# Mutations in a minibinder against an Activator of Hsp90 ATPase homologue domain

The target is the Activator of Hsp90 ATPase homologue 1/2-like C-terminal domain-containing protein.

Target sequence: MVDQSTRLPDLSARPHELSVERVMTAPASLLYAALTRGFDIWLAAPDSVRMRPEVGEPFYFETEFEGKRNPHYGRFLRLTPDREVEFTWVTAATEGAETVVRVELVKQPRGIRLRLAHAGFASAAVRDLHQQVWPRMLEQLDERISGEPNRA

Starting minibinder sequence: MKYLYDLKIEFKYVKGGKSLDLKIDEKKIFSSLEEVKEFVRKEIEKNANDPEILKMYTVWVFELPDHAAIAIMVGDQAGIYIVPKKEVK

A model of the two together, with the target as the first chain:
């Protein structure tokens, strides 16, 4: 049996990528926890998250839209507590492509600068859709962790 | 605890003369996630036309209260399947 759980994806045939940044009000430790074990706080349907923050470990969660559950899965590629999370992400919205998300948490004089790169999309159209969605997702993450509304 | 799984999986991989055409449509009882995973692995091994495929696949299984989720990846081709389950008493 060959274990492929730690293999780095080959993105050369899928060159479309995006990046976004946001200065977060939540502390780095809580952001890291939400990105590695708490997807249900900001992204996933309740009781659907199966994740453990270890390199090579697969994770799973579901999103819900119009009463329909949509499966998502991935595996962790790199974990540096409170500083960096890198993982693969596969779902119908990526057209079955194994994309890669990398998040860096950089301390600022006020707040945490979250830098997100999402690479490996099969098309520019799918990349552009995710580019439009990520800022709202990051705003929701910060609001739900901090307990305070954030401006869009 | 044993569950009856309603396995409906259609996964296809074709690249460079290598192929896997996996079709599972059956109900089976398993006592563990490892048994589910091993069943899918054996079906992949039986249906791959080239031993190089056996070096490049991954199967993951996730247990949820009323279903399992099965993820299959071969090279850069991925599929994920929601599989209903029912407790067997």
């Amino acid at each position: 049996m060959v274990d492929q759980s730690t293999r780095l994806p080959d993105l050369s045939a899928r060159p479309h990528e995006l990046s976004v940044e946001r200065v977060m009000t939540a502390p780095a430790s809580l952001l890291y926890a939400a990105l590695t074990r708490g997807f249900d706080i900001w992204l996933a349907a309740p009781d659907s998250v199966r994740m453990r923050p270890e390199v090579g470990e697969p994770f799973y969660f579901e999103t819900e839209f119009e009463g329909k559950r949509n499966p998502h899965y991935g595996r962790f590629l790199r974990l540096t507590p409170d500083r960096e999370v890198e993982f693969t992400w596969v779902t119908a919205a990526t057209e079955g492509a194994e994309t890669v998300v990398r998040v860096e948490l950089v301390k600022q004089p006020r707040g945490i600068r979250l830098r997100l790169a999402h690479a490996g999309f099969a098309s520019a159209a799918v990349r552009d859709l995710h580019q439009q969605v990520w800022p709202r997702m990051l705003e929701q993450l910060d609001e739900r962790i901090s307990g305070e509304p954030n401006r869009a | 605890m044993k569950y009856l799984y309603d396995l409906k999986i259609e996964f296809k991989y074709v690249k460079g003369g290598k192929s896997l055409d996996l079709k599972i449509d059956e109900k089976k009882i398993f006592s563990s996630l490892e048994e589910v995973k091993e069943f899918v692995r054996k079906e992949i091994e039986k249906n791959a036309n080239d031993p190089e495929i056996l070096k490049m696949y991954t199967v993951w299984v996730f247990e949820l209260p009323d279903h399992a989720a099965i993820a299959i990846m071969v090279g850069d081709q991925a599929g994920i399947y929601i599989v209903p389950k029912k407790e067997v008493k």

Every structure and effect reported here comes from computational prediction rather than measurement.

## D76G

The first mutant removes the side chain of Asp76, a binder loop residue that forms a salt bridge with target Arg14. With D76G in place, the binder is predicted to outperform the starting design, and it becomes the running best. The salt bridge gives way to a hydrogen bond between the backbones of Gly76 and target Glu98. Glycine, small and conformationally permissive, probably lets the loop approach closely enough to make this bond.

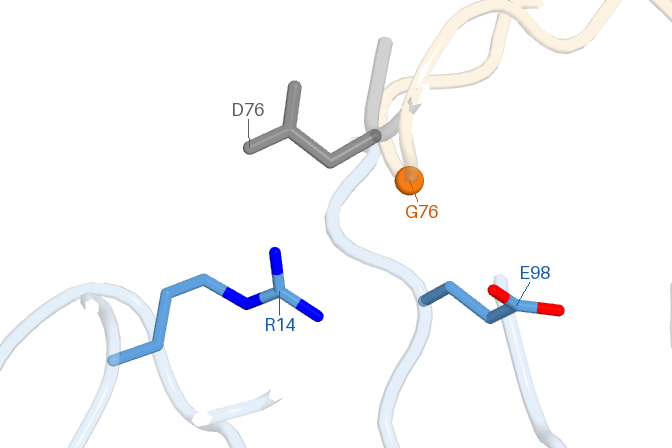
D76G, with the old side chain in gray, the new residue in orange, and target Arg14 and Glu98 in blue. The close-ups each come from a single predicted structure, whose polar contacts are dashed; the discussion ignores those that don't recur across predictions.

## F62I

Phe62, in the binder's third strand, lies against target Arg50, Pro58, Phe59, Tyr60 and Tyr73. The F62I variant is predicted to bind much like the running best, so Phe62 stays. Isoleucine reaches only Arg50 and Tyr60. Elsewhere, binder Trp60 gains contact with target Phe59 and Tyr60, while binder Lys55 loses its backbone hydrogen bond to target Gln4. The full reach of the phenyl ring appears dispensable.

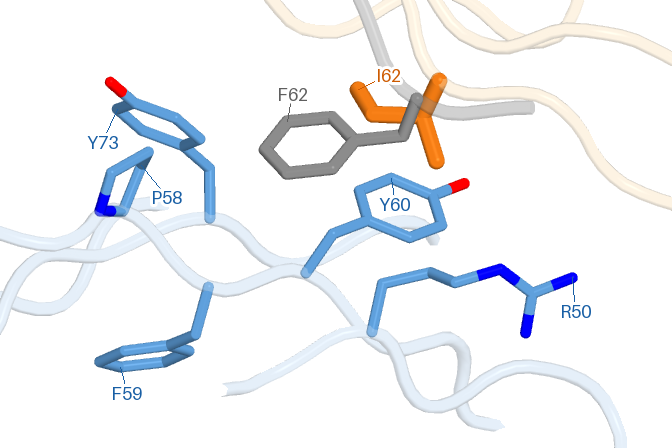
F62I beside target Arg50, Pro58, Phe59, Tyr60 and Tyr73.

## A69G

Ala69, in the binder's fourth strand, rests on target Tyr60. Computed affinity following A69G turns out far lower, and alanine is retained. The mutant cannot be placed reliably on the target, so it offers no contacts to interpret. Glycine may both leave a gap against the tyrosine ring and loosen the strand.

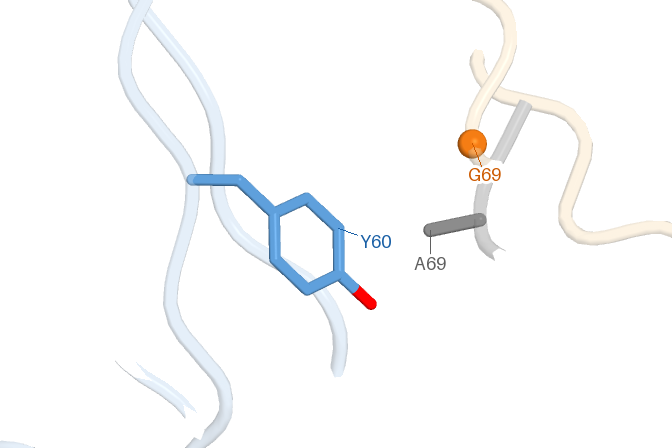
A69G next to target Tyr60.

## G76N

This mutation puts asparagine in place of binder Gly76, whose backbone bonds to that of target Glu98. Carrying G76N, the binder is expected to attach much less firmly, and Gly76 is kept. Asn76 loses the hydrogen bond and only grazes target Arg14, Gly96, Ala97 and Glu98. Its side chain plausibly hinders the loop's approach without offering the salt bridge that aspartate makes.

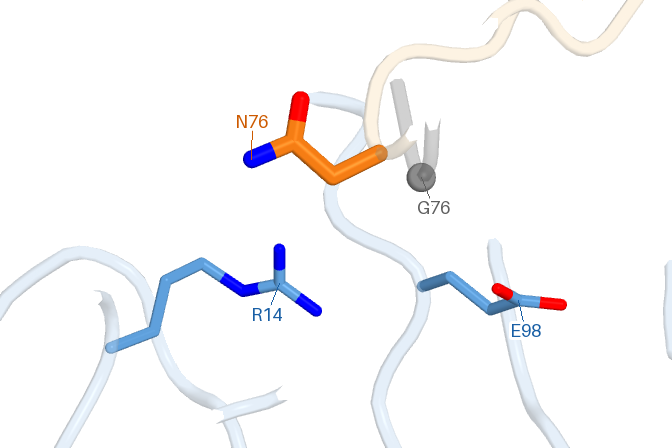
G76N with target Arg14 and Glu98.

## L64D

Leu64, in the binder's third strand, contacts target Ser48, Arg50 and Tyr60. With L64D in place, the binder is predicted to underperform the running best by a wide margin, and the mutation is dropped. No dependable binding arrangement emerges. Although Arg50 might seem a partner for aspartate, the likely costs are lost hydrophobic packing, a partly buried charge and a residue poorly suited to a strand.

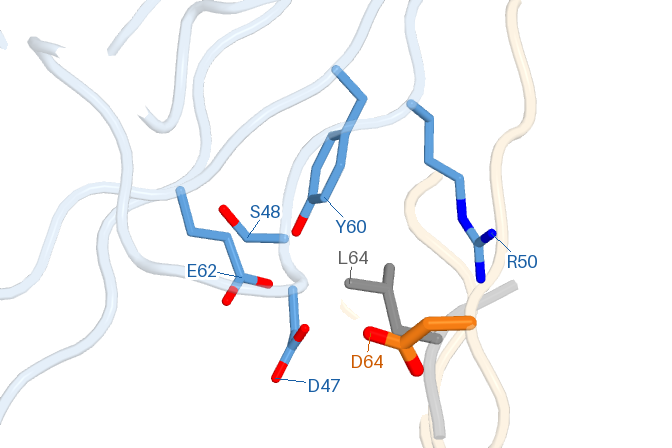
L64D among target Asp47, Ser48, Arg50, Tyr60 and Glu62.

## I82E

Ile82, in the binder's fifth strand, sits against target Pro71. The I82E variant is modelled as a weaker binder than the running best and is set aside. Glu82 still touches Pro71, but its carboxylate lies near target Glu62. Repulsion between the two acids is a reasonable explanation.

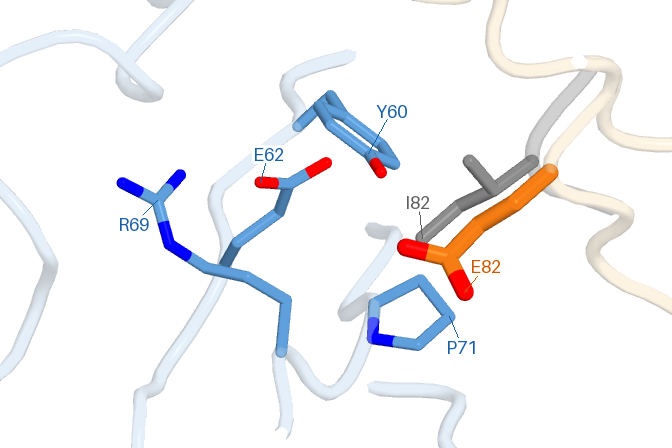
I82E near target Tyr60, Glu62, Arg69 and Pro71.

## Q77M

Gln77, also in the binder's fifth strand, hydrogen-bonds to the backbone of target Glu95 and contacts target Gly96. Predicted affinity following Q77M turns out higher, making D76G/Q77M the running best. Met77 gives up the hydrogen bond and lies along target Gly96 and Ala97, while binder Lys55 loses its backbone bond to target Gln4. A nonpolar side chain may suit these small loop residues better than an amide, which must shed water to bind.

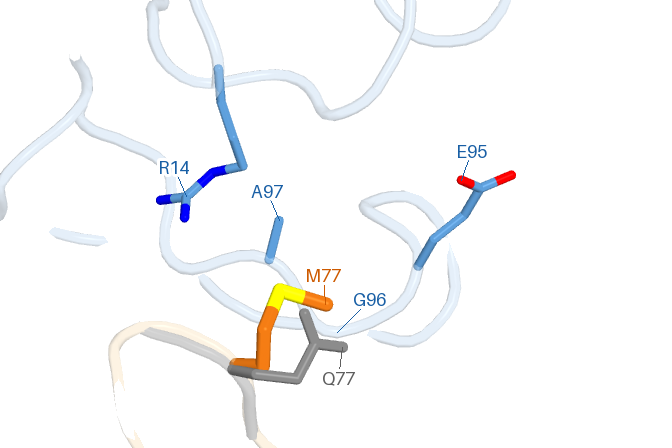
Q77M with target Arg14, Glu95, Gly96 and Ala97.

## G76R

Arginine now replaces Gly76, the binder loop residue that pairs with the backbone of target Glu98. Carrying G76R, the binder is expected to hold the target far less firmly, so glycine remains. The backbone bond disappears, Arg76 comes close to target Arg14, and binder Ile80 loses contact with target His72. Repulsion between positive charges probably adds to the difficulty of fitting a side chain here.

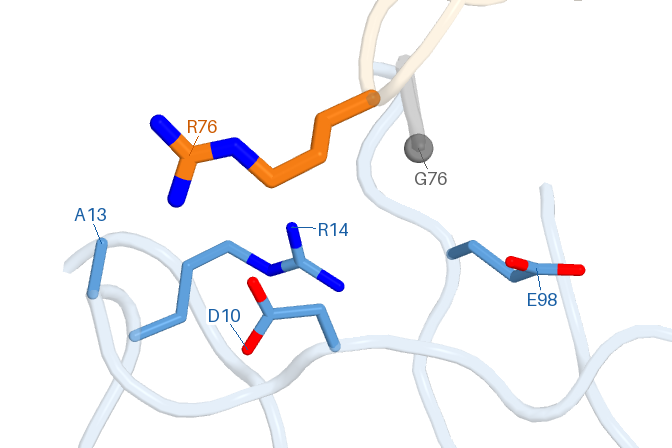
G76R near target Asp10, Ala13, Arg14 and Glu98.

## F62V

Valine replaces binder Phe62, whose ring spans target Arg50, Pro58, Phe59, Tyr60 and Tyr73. With F62V in place, the binder roughly matches the running best in predicted binding, and the mutation is not adopted. Like isoleucine, valine keeps only the Arg50 and Tyr60 contacts, this time with no gain by binder Trp60. Both residues are β-branched and favor strands, which may offset their smaller contact surface.

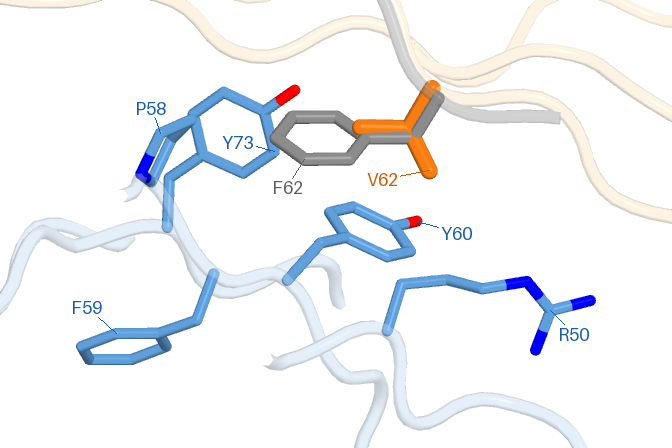
F62V beside target Arg50, Pro58, Phe59, Tyr60 and Tyr73.

## G76N alongside Met77

Asparagine again replaces Gly76, the backbone partner of target Glu98, now in a binder that carries Met77. This G76N variant is predicted to be a much weaker binder than the running best and is discarded. Asn76 lacks the backbone bond and merely brushes target Asp10, Arg14, Gly96, Ala97 and Glu98. The preference for glycine thus seems to hold with either glutamine or methionine as its neighbor.

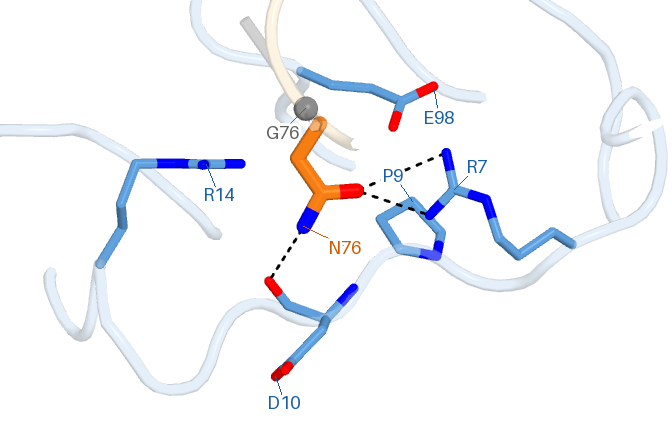
G76N with target Arg7, Pro9, Asp10, Arg14 and Glu98.

## F62M

This mutant places flexible methionine where binder Phe62 meets target Arg50, Pro58, Phe59, Tyr60 and Tyr73. Modelled affinity following F62M turns out lower, and Phe62 is retained. Met62 touches Arg50 and Tyr60, just as isoleucine and valine do, so its reduced reach cannot alone explain the result.

Here, however, binder Leu64 also loses target Ser48 and Arg50, and binder Ile80 loses target His72. New contacts from binder Trp60 to target Tyr60 and from binder Ile82 to target Glu62 apparently do not compensate. Methionine may support the surrounding packing less well than a ring or a β-branched side chain.

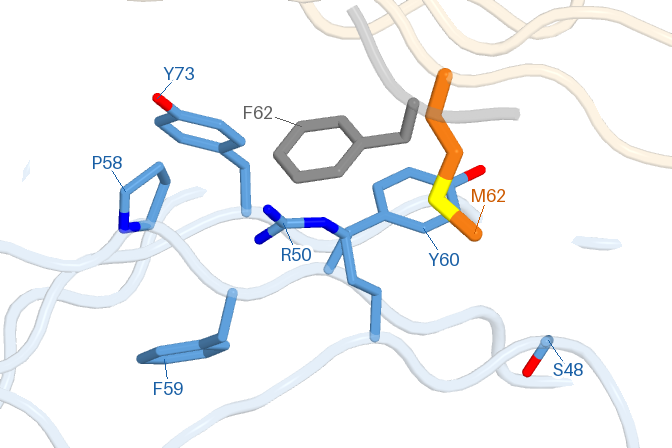
F62M among target Ser48, Arg50, Pro58, Phe59, Tyr60 and Tyr73.

## M77L

Binder Met77 covers target Gly96 and Ala97. Carrying M77L, the binder is expected to attach with about equal firmness, and methionine stays. Leu77 contacts only Gly96. This suggests that the advantage over glutamine owes more to nonpolar character than to reaching Ala97.

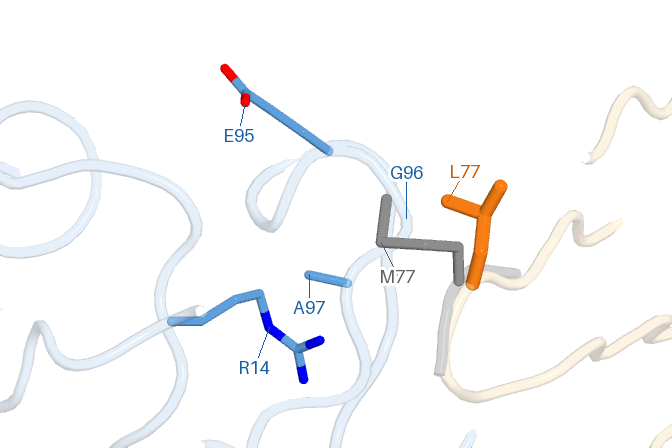
M77L with target Arg14, Glu95, Gly96 and Ala97.

## M56E

Met56, in the binder's second helix, has no consistent contact with the target. With M56E in place, the binder is predicted to perform about as well as the running best, which remains unchanged. Glu56 makes only glancing contact with target Gln4, so the position is probably too peripheral for the new charge to matter.

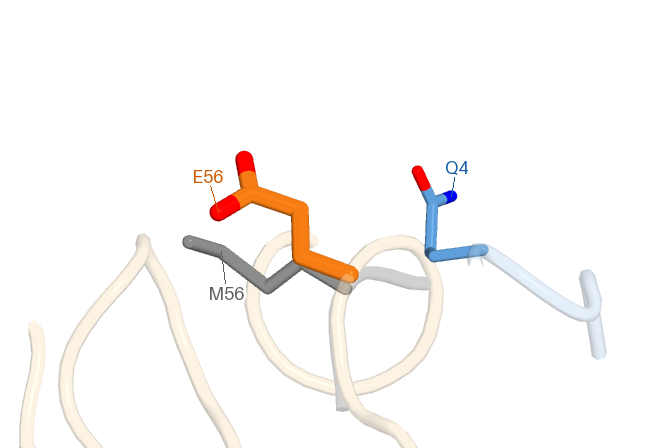
M56E near target Gln4.

## H67G

His67, in the binder's fourth strand, hydrogen-bonds to target Glu62. The H67G variant is computed to be a weaker binder than the running best, so histidine is kept. Gly67 makes no lasting target contact, binder Leu64 loses target Ser48 and Arg50, and binder Ile80 loses target Val90. A new salt bridge joins binder Asp66 to target Arg69, but it is seemingly outweighed by the missing hydrogen bond and looser packing.

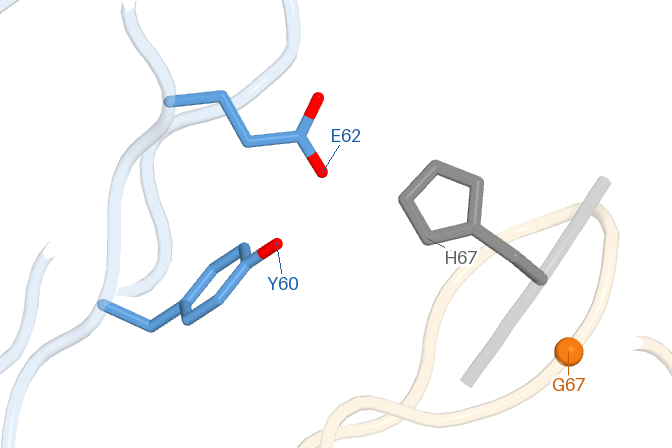
H67G beside target Tyr60 and Glu62.

## W60D

Trp60, in the binder's third strand, leans on target Pro58 and Tyr73. Predicted affinity following W60D turns out higher, and the mutation joins the running best. Asp60 preserves both contacts and adds a hydrogen bond to Tyr73, although binder Met73 loses contact with that tyrosine and binder Ile80 with target His72. The gain plausibly comes from pairing a carboxylate with the tyrosine hydroxyl at a site that does not need tryptophan's bulk.

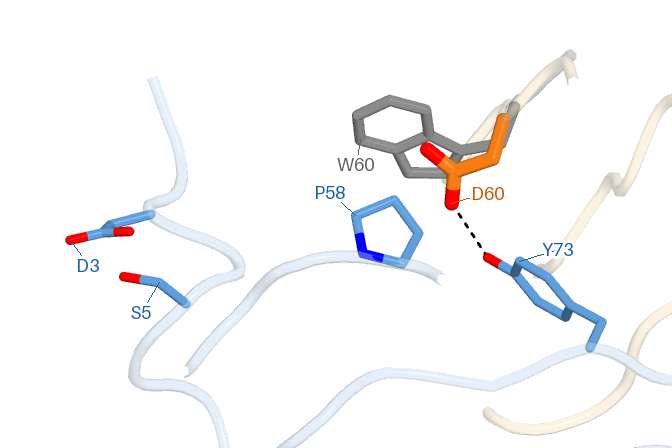
W60D with target Asp3, Ser5, Pro58 and Tyr73.

## W60D/D76G/Q77M

The best design overall carries W60D/D76G/Q77M. It is predicted to bind far better than the starting design, and its interface is modelled with confidence.

Final sequence: MKYLYDLKIEFKYVKGGKSLDLKIDEKKIFSSLEEVKEFVRKEIEKNANDPEILKMYTVDVFELPDHAAIAIMVGGMAGIYIVPKKEVK

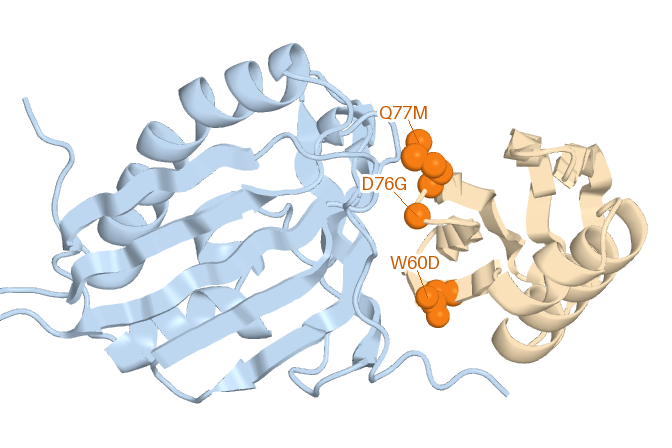
The final complex, with the target in pale blue, the binder in pale orange and the side chains changed by W60D/D76G/Q77M as orange spheres.

The predictions favor a binder whose strands lay a largely nonpolar face across the target's strands, around Tyr60, Pro71 and Tyr73. Binder Leu64 and Ala69, both against target Tyr60, appear especially important: aspartate at the former or glycine at the latter is very costly. Binder position 62 accepts phenylalanine, isoleucine or valine more readily than methionine. Position 82 prefers isoleucine on target Pro71 to an acid near target Glu62. Binder Ala71, Met73, Ala78 and Ile80 extend the packing, although no mutant tests them.

The favored polar side chains have specific partners. In the final model, binder Asp60 hydrogen-bonds to target Tyr73, and binder His67 to target Glu62 and Arg69. Along the target loop from Gly96 to Glu98, the predictions favor backbone pairing through binder Gly76 and Ala78, with nonpolar methionine or leucine between them. They argue against glycine at binder position 67 and against every side chain tried at position 76, even one that makes a salt bridge.